# Mutational analysis of a minibinder against a Sordariomycetes thioesterase

The target was a thioesterase from Sordariomycetes, with the sequence: MPTHTASLEFRVYHDPFGHIIDAGFSHFVSTCSFRMFESFEACLGDKVDELLNATGIGVTVKQLIVNIKRPVSYPDSIICAIRLGEFKPDRYFITVTMWSLQQQALAAKSSGWMVFFDYRKGKIANLMDIGGVYRDLHEALAVKCQKMK

The starting minibinder had the sequence: MIKVKRKPLKSINGGLRIDQLEIEDLEDILEDLDIISFQHISNEPVSNEELGKSLEKFIKELKKEIKEEKKQ

Here is the predicted structure of the unmutated complex.
Amino acid sequence: MPTHTASLEFRVYHDPFGHIIDAGFSHFVSTCSFRMFESFEACLGDKVDELLNATGIGVTVKQLIVNIKRPVSYPDSIICAIRLGEFKPDRYFITVTMWSLQQQALAAKSSGWMVFFDYRKGKIANLMDIGGVYRDLHEALAVKCQKMK
Amino acid sequence: MIKVKRKPLKSINGGLRIDQLEIEDLEDILEDLDIISFQHISNEPVSNEELGKSLEKFIKELKKEIKEEKKQ
């Protein structure tokens, strides 16, 4: 069942000319963003499931811009480079630059704002105010951004 | 050549494979870049050697892209 679902999602994001549409690149950005947080399970512990399933403190898109540089057609594979710009206690700016292996070239660049959201309370969440593992996550990401400067 | 290992994420579903790329000496390679993660999205196998060669080219183009951003 999962294999069929993922294959259908991939095909749905193609136009009649066989090229990935903007929604497909937006899907890559979202998937990369959420799977990035899977890699931070050491900070979040059991709370990573709430983040990924949006059942507590999670992430939602505030704004996303997709610039397609080259059409991408199936079959292909994509390397995504994730950059975090302005990381704040309640939101972060994300840039994802995407490389097509088949074309050996930049395929797309997306950027935008993601906000932390408390899905139980229906409001923006501030990781530093919540504290605990969420403060640990914020501090870990802030340290990473500082080292890269 | 960039040496790469793949760390598959817990959530691998369907025909798309998503692997977090672990890059040896990443800080040395990306000194001026604020890249926090590389992820590879594929529906067919790609060797670590092919990924490494592609990453070398990708990082060169990334550096140019980011340098142009900073001129603005």

Every structure and outcome described here reflects a computational prediction of the interface, and none was measured in the laboratory.

## The binder's third strand and its flanks

The binder was first altered by Gln39Ile and Leu51Ile, and its predicted grip on the target was loosened. Gln39, in the third strand, had hydrogen-bonded to the backbone of target Cys32. Isoleucine gave up that bond, although it reached target Thr31 and Arg35 and kept the backbone pairing with Cys80. In the binder's second helix, Leu51 had rested against target Ile79, which its replacement only grazed. Either loss could have mattered, and the starting design remained the current lead.

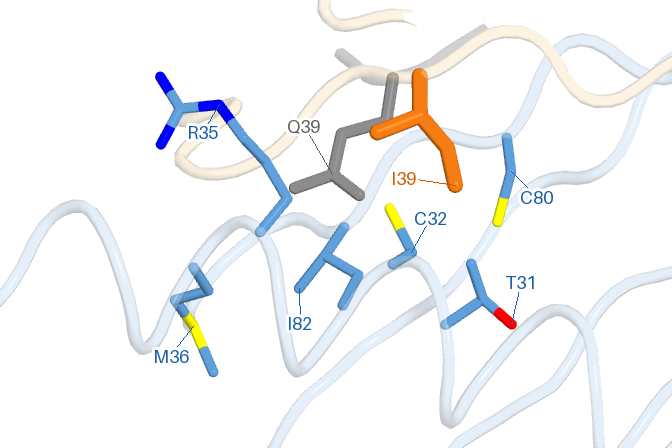
Gln39Ile near target Thr31, Cys32, Arg35 and Cys80, with the old side chain gray, the new one orange and target residues blue. Each close-up shows one of several predicted models, with close polar atoms joined by dashes; the text counts only contacts that most of the models share.

When Asp34Ala and Ile66Val were introduced into the current lead, predicted binding improved. Binder residue 34 moved from target Met148 to Arg83, which residue 66 continued to touch, and binder Asp32 gained a salt bridge to the same arginine. The pose had shifted, sliding the third strand by two residues so that Gln39 paired with target Ile78 instead of Cys80. The gain may have owed more to this rearrangement than to either new side chain. Both mutations were carried forward.

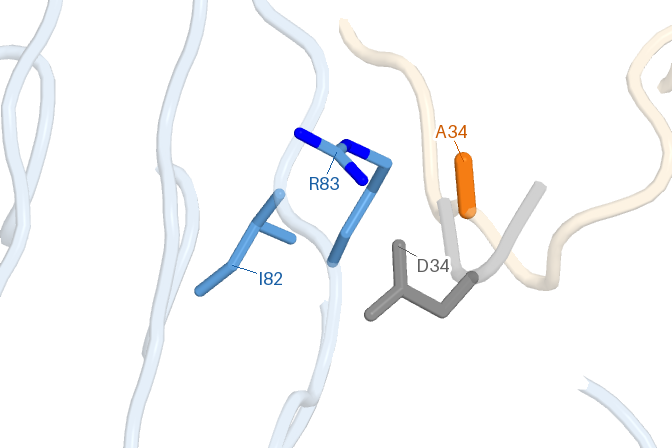
Asp34Ala beside target Ile82 and Arg83, with the old binder laid onto the new pose.

The mutant carrying Gln39Leu and Val66Ala retained about the same predicted affinity as the current lead. Leucine lost the glutamine's hydrogen bond to the backbone of target Phe28, but lay against Phe28, Thr31, Cys32 and Ile78, while binder Ala66 scarcely reached target Arg83. New nonpolar contact may have offset these losses. Neither mutation was kept.

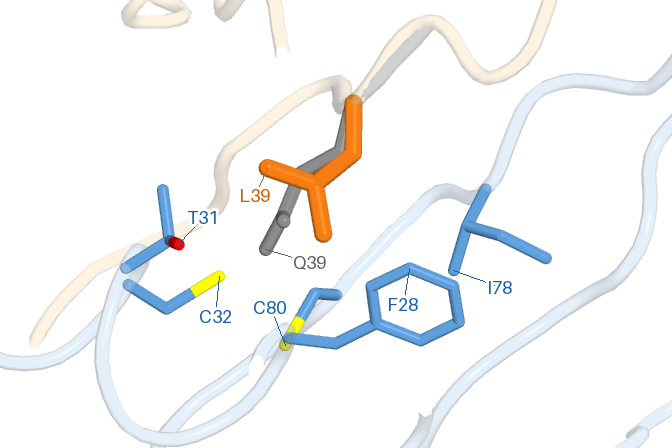
Gln39Leu among target Phe28, Thr31, Cys32, Ile78 and Cys80.

## The second helix and the target's sheet

With Phe58Trp and Glu65Arg, the binder was expected to bind far less avidly, and the mutant was discarded. Phe58 had occupied a largely hydrophobic patch formed by target Ile79, Ala81, Thr97, Trp99 and Leu106, while Glu65 had made a salt bridge to target Lys109 and a hydrogen bond to Thr97. The mutant could not be placed reliably on the target, so crowding by tryptophan and repulsion between arginine and lysine were only plausible explanations.

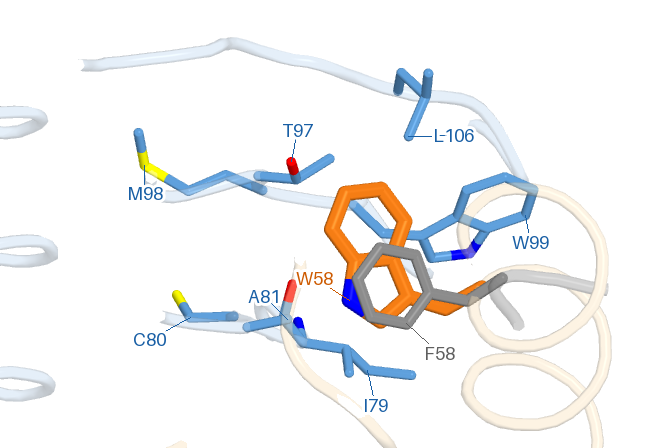
Phe58Trp laid onto the earlier design's pose, near target Ile79, Ala81, Thr97, Trp99 and Leu106.

The next mutant combined Gly14Met, Ser54Leu and Leu55Tyr, and its modelled grip was greatly loosened. Met14 touched target His27 and Thr31 but lacked the glycine's backbone hydrogen bond to Phe10. Leu54 stayed against target Leu101 without the serine's bond to Gln104, and Tyr55 found no stable partner where leucine had met target Ile79. The damage could not be assigned to any one mutation, and all were dropped.

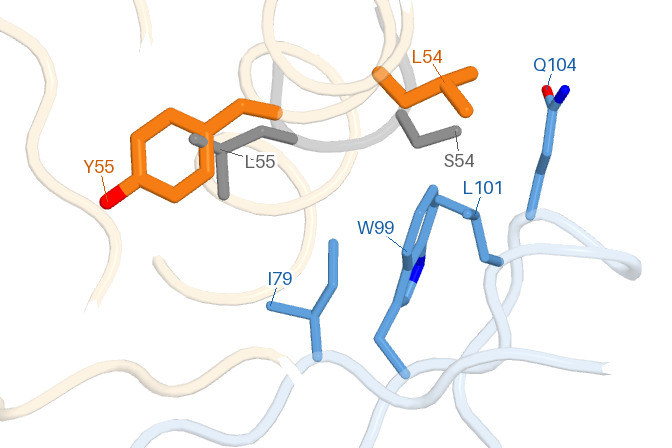
Ser54Leu and Leu55Tyr near target Ile79, Trp99, Leu101 and Gln104.

When Gly14Ile and Phe58Ile were introduced, computed binding declined sharply. Ile14 made no lasting contact, so the bond to target Phe10 was again missing. Ile58 reached only target Ile79 and Trp99, and the pose shifted, taking binder Leu9 and Ile18 away from target Arg35. A branched aliphatic side chain probably covered the patch less well than a ring, although the loss of the flexible glycine may also have contributed. The current lead stood.

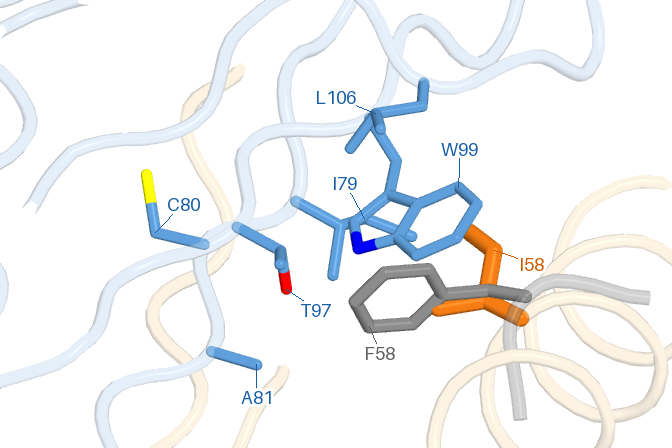
Phe58Ile with target Ile79, Ala81, Thr97, Trp99 and Leu106.

## The paired strand and the surfaces beside it

For Phe38Ile with Gln39Ile, predicted affinity improved over the current lead, and both mutations were adopted. Ile38 kept the contacts with target Ser77, Ile79 and Leu101, and Ile39 those with Phe28, Thr31 and Cys80, though without the hydrogen bond to Phe28. Binder Leu62 also reached target Ala81. These small differences did not clearly explain the gain, but the preference of β-branched residues for strands may have helped. Gln39Ile had earlier appeared in a poorer mutant, with a different companion mutation and before the strand slid.

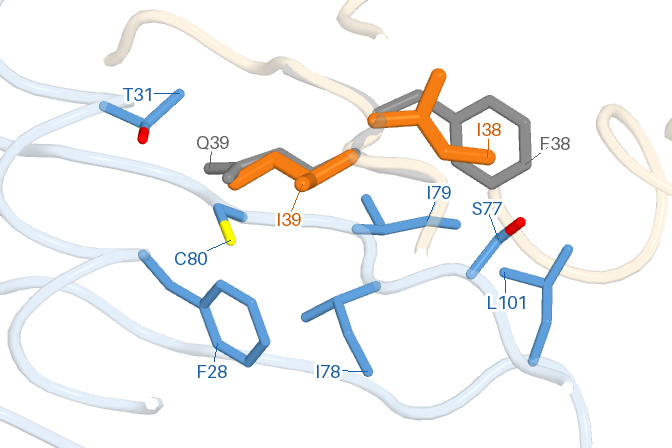
Gln39Ile and Phe38Ile against target Phe28, Thr31, Ser77, Ile79, Cys80 and Leu101.

With Ile35Val and Val46Leu, the binder was predicted to bind less avidly. Val35 preserved the contact with target Met36 and the backbone pairing with Ile82, and Leu46 still met target Leu101. Nearby, binder Asp32 and Ala34 gained backbone hydrogen bonds, while packing against target Lys144, Arg83 and Ile78 was reduced. This mixed exchange offered no clear cause, and the mutant was set aside.

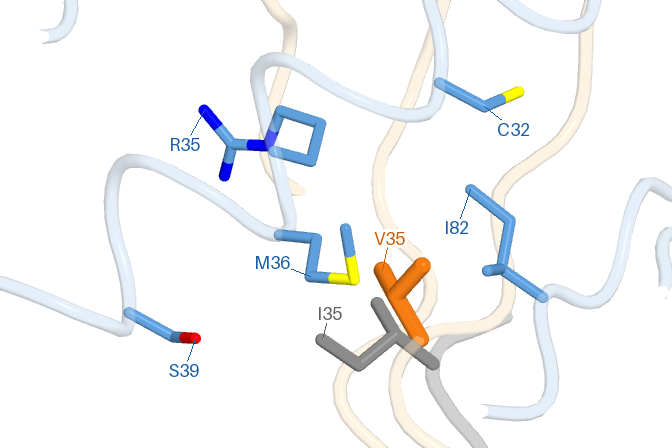
Ile35Val near target Cys32, Arg35, Met36, Ser39 and Ile82.

The binder was then altered by Ser37Ala, Ser54Tyr and Glu69Tyr, which loosened its predicted grip. Ala37 paired with target Cys80 just as serine had. Tyr54 spread over target Trp99, Leu101 and Gln104 but lost the hydrogen bond to Gln104, and Tyr69 supplied nothing in place of the glutamate's salt bridge to target Arg83. The extra aromatic contact apparently did not repay these polar losses, and the current lead was unchanged.

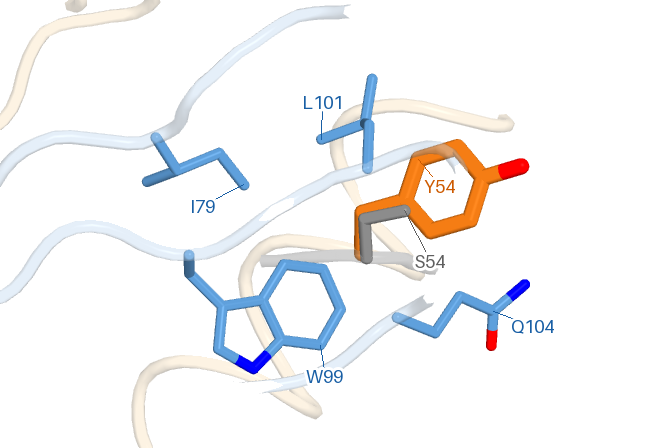
Ser54Tyr beside target Ile79, Trp99, Leu101 and Gln104.

When Glu31Met and Ile35Val were introduced, modelled binding declined, and neither was retained. Glu31 had only brushed target Met148, and methionine made no persistent contact. Val35 touched target Arg35 and Met36, but binder Asp32 lost its salt bridge to target Arg83. Both mutants containing Val35 had fared worse, suggesting that a smaller side chain was unhelpful there, although it was never tested alone.

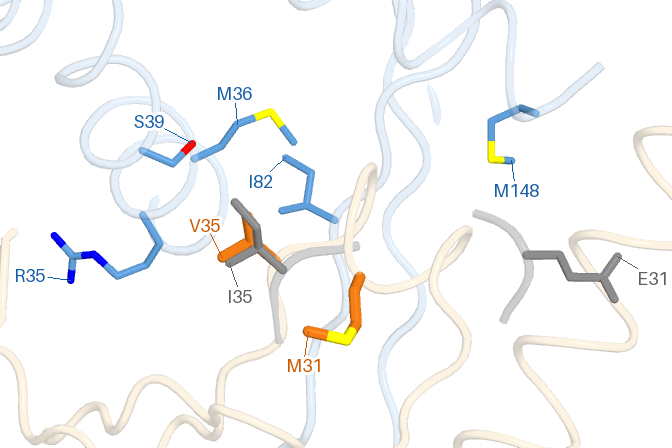
Ile35Val and Glu31Met with target Arg35, Met36, Ile82 and Met148.

## The helix face and the ends of the strand

For Leu51Ile with Phe58Ser, predicted affinity was diminished relative to the current lead. Binder residue 51 remained at the fringe of target Ile79, whereas Ser58 kept only target Trp99 of the partners that phenylalanine had covered. Binder Ile41 and Ser42 also lost contact with target Tyr74. Leaving the hydrophobic patch to a small polar residue was the likelier cause, and the mutant was rejected.

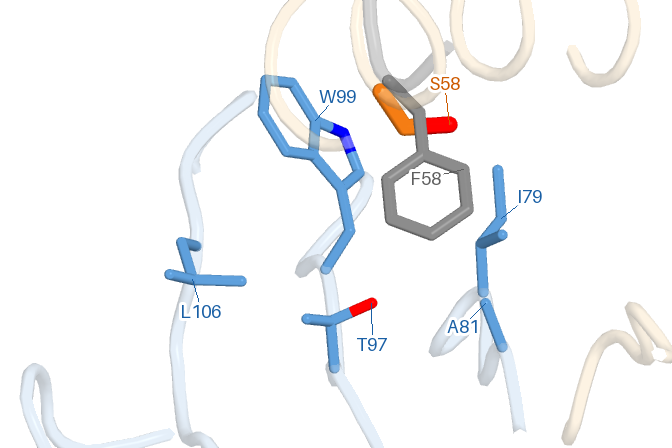
Phe58Ser facing target Ile79, Ala81, Thr97, Trp99 and Leu106.

With Leu33Ile, Ser37Leu and Ile38Arg, the binder was expected to bind much less avidly. In the current lead, Leu33 touched target Lys144, Ser37 paired with target Cys80, and Ile38 lay on target Ser77, Ile79 and Leu101. No dependable complex emerged for the mutant, which was not pursued. A charge on that mostly nonpolar surface, or leucine's bulk at position 37, might have disrupted the strand pairing.

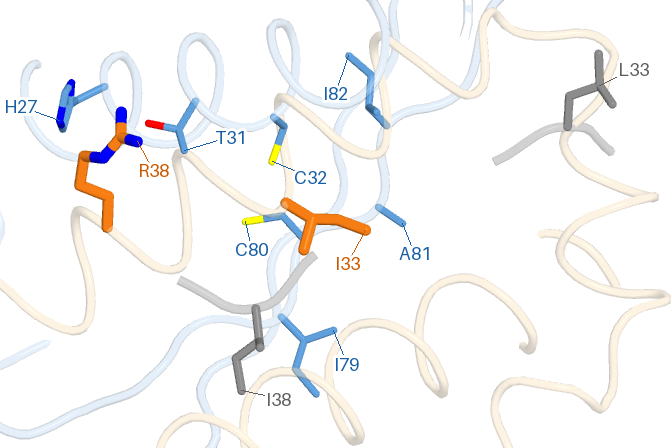
Ile38Arg and Leu33Ile laid onto the earlier design's pose, with target Ile79, Cys80, Ala81 and Ile82.

Altering the binder by Ser54Tyr and Glu61Lys loosened its computed grip severely. Tyr54 again lacked the hydrogen bond to target Gln104, and Lys61 kept the glutamate's contact with target Trp99 but not with Leu106. Binder Lys57, Phe58 and Leu62 lost their packing against target Trp99, Leu106 and Ala81, respectively, which suggested that the whole helix sat less snugly. Both mutations were left behind.

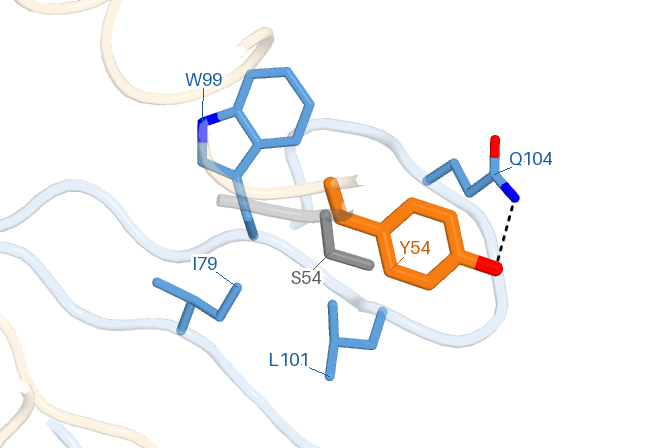
Ser54Tyr among target Ile79, Trp99, Leu101 and Gln104.

When Asn13Phe, Ile41Pro and Leu55Tyr were introduced, predicted binding fell steeply, leaving the current lead in place. Ile41 had nestled among target Phe10, Phe28, Tyr74, Asp76 and Ile78, with a backbone hydrogen bond to Asp76. Proline, which has no amide hydrogen, lost that bond and touched only Phe10, probably a major cost. In addition, Phe13 exchanged target His27 for Phe34, and Tyr55 hardly met target Ile79.

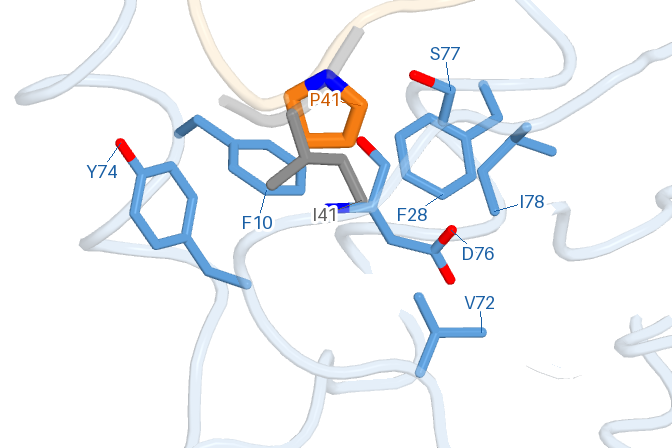
Ile41Pro near target Phe10, Phe28, Tyr74, Asp76 and Ile78.

## The strand's face toward the target helix

For Ile18Gln, Ile35Phe and Ser37Val together, predicted affinity improved over the current lead. Gln18 replaced a contact with target Thr31 by a hydrogen bond to Arg35. Binder Phe35 extended beyond target Met36 to pack against Arg35, Ser39 and Ile82, and Val37 added contacts with target Cys32 and Arg35, while both kept their backbone pairing. Fuller coverage of this target helix probably accounted for the gain, although no single mutation could be credited. All three were carried forward.

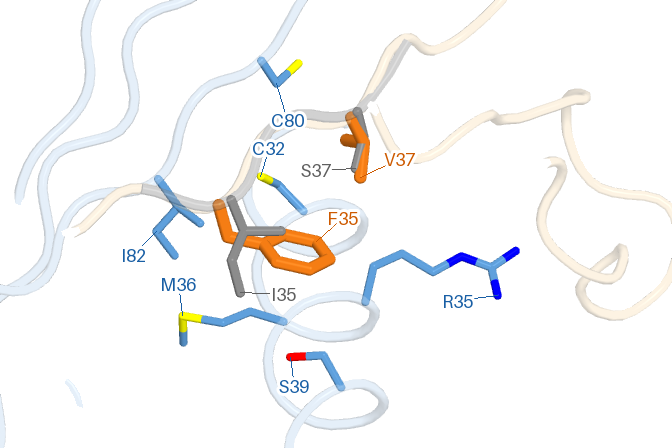
Ile35Phe and Ser37Val against target Cys32, Arg35, Met36, Ser39, Cys80 and Ile82.

With Asp32Leu and Val37Pro, the binder was predicted to bind far less avidly. Leu32 touched target Met148 but forfeited the aspartate's salt bridges to target Arg83 and Lys149. Pro37 retained a backbone hydrogen bond to target Cys80, yet no longer reached Arg35. The missing charge and proline's poor fit to strand geometry were both credible causes, and neither mutation was kept.

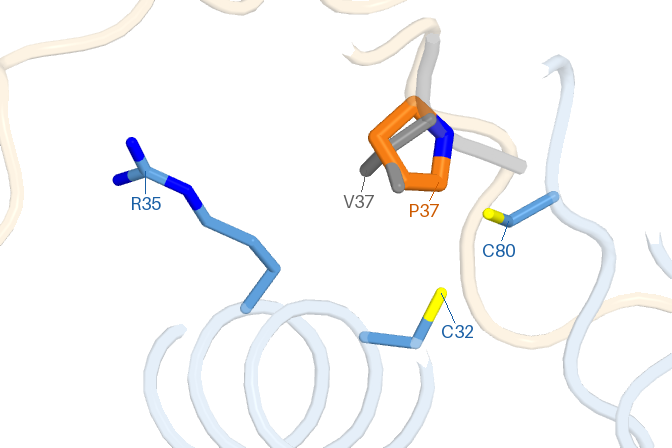
Val37Pro beside target Cys32, Arg35 and Cys80.

The binder was altered by Val37Asp and Glu69Lys, and its modelled grip became much looser. Asp37 remained against target Cys32 and paired with Cys80, but made no salt bridge to Arg35, which also lost its contacts with binder Lys10 and Ile12. Lys69 abolished the salt bridge to target Arg83. A carboxylate in a packed site and a positive charge near arginine were presumably both costly, and the mutant was discarded.

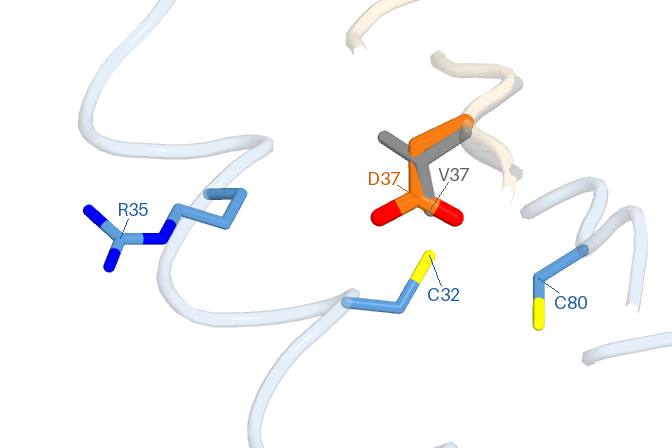
Val37Asp beside target Cys32, Arg35 and Cys80.

## The interface as a whole

The best design carried Ile18Gln, Asp34Ala, Ile35Phe, Ser37Val, Phe38Ile, Gln39Ile and Ile66Val. It was predicted to bind far better than the starting design, through a confidently modelled interface.

Its sequence was: MIKVKRKPLKSINGGLRQDQLEIEDLEDILEDLAFIVIIHISNEPVSNEELGKSLEKFIKELKKEVKEEKKQ

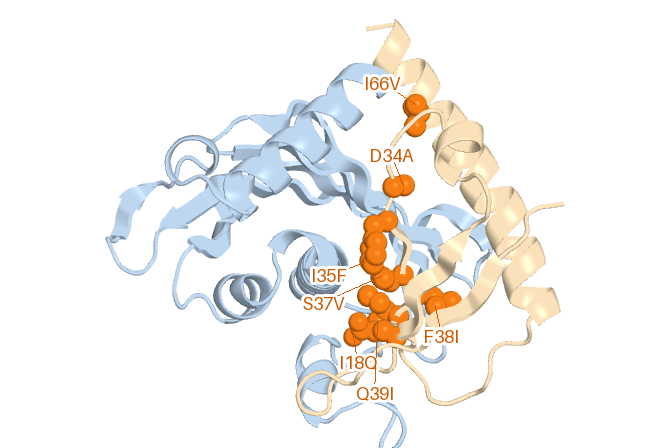
The final complex, with the target pale blue, the binder pale orange and side chains that differ from the start as orange spheres.

The predictions favored a binder strand paired along target residues 76 to 82 and furnished with hydrophobic side chains: phenylalanine at binder position 35, β-branched residues at 37, 38 and 39, and isoleucine at 41 among the target's aromatic rings. On the second helix, they favored Phe58 over the patch around target Ile79 and Trp99, supported by Leu55 and a small residue at 54. Polar contacts completed the preferred interface, with acidic residues at binder positions 32 and 69 facing target Arg83, glutamate at 65 facing target Lys109, and glutamine at 18 bonding to target Arg35.

The predictions disfavored mutants with proline at binder positions 37 or 41, charge at 37 or 38, bulkier residues at 14, 54 or 55, valine at 35, any tested replacement of Phe58, or loss of those acidic partners. Because every mutant carried several mutations, these preferences remained inferences from combinations, best supported where different mutants pointed the same way.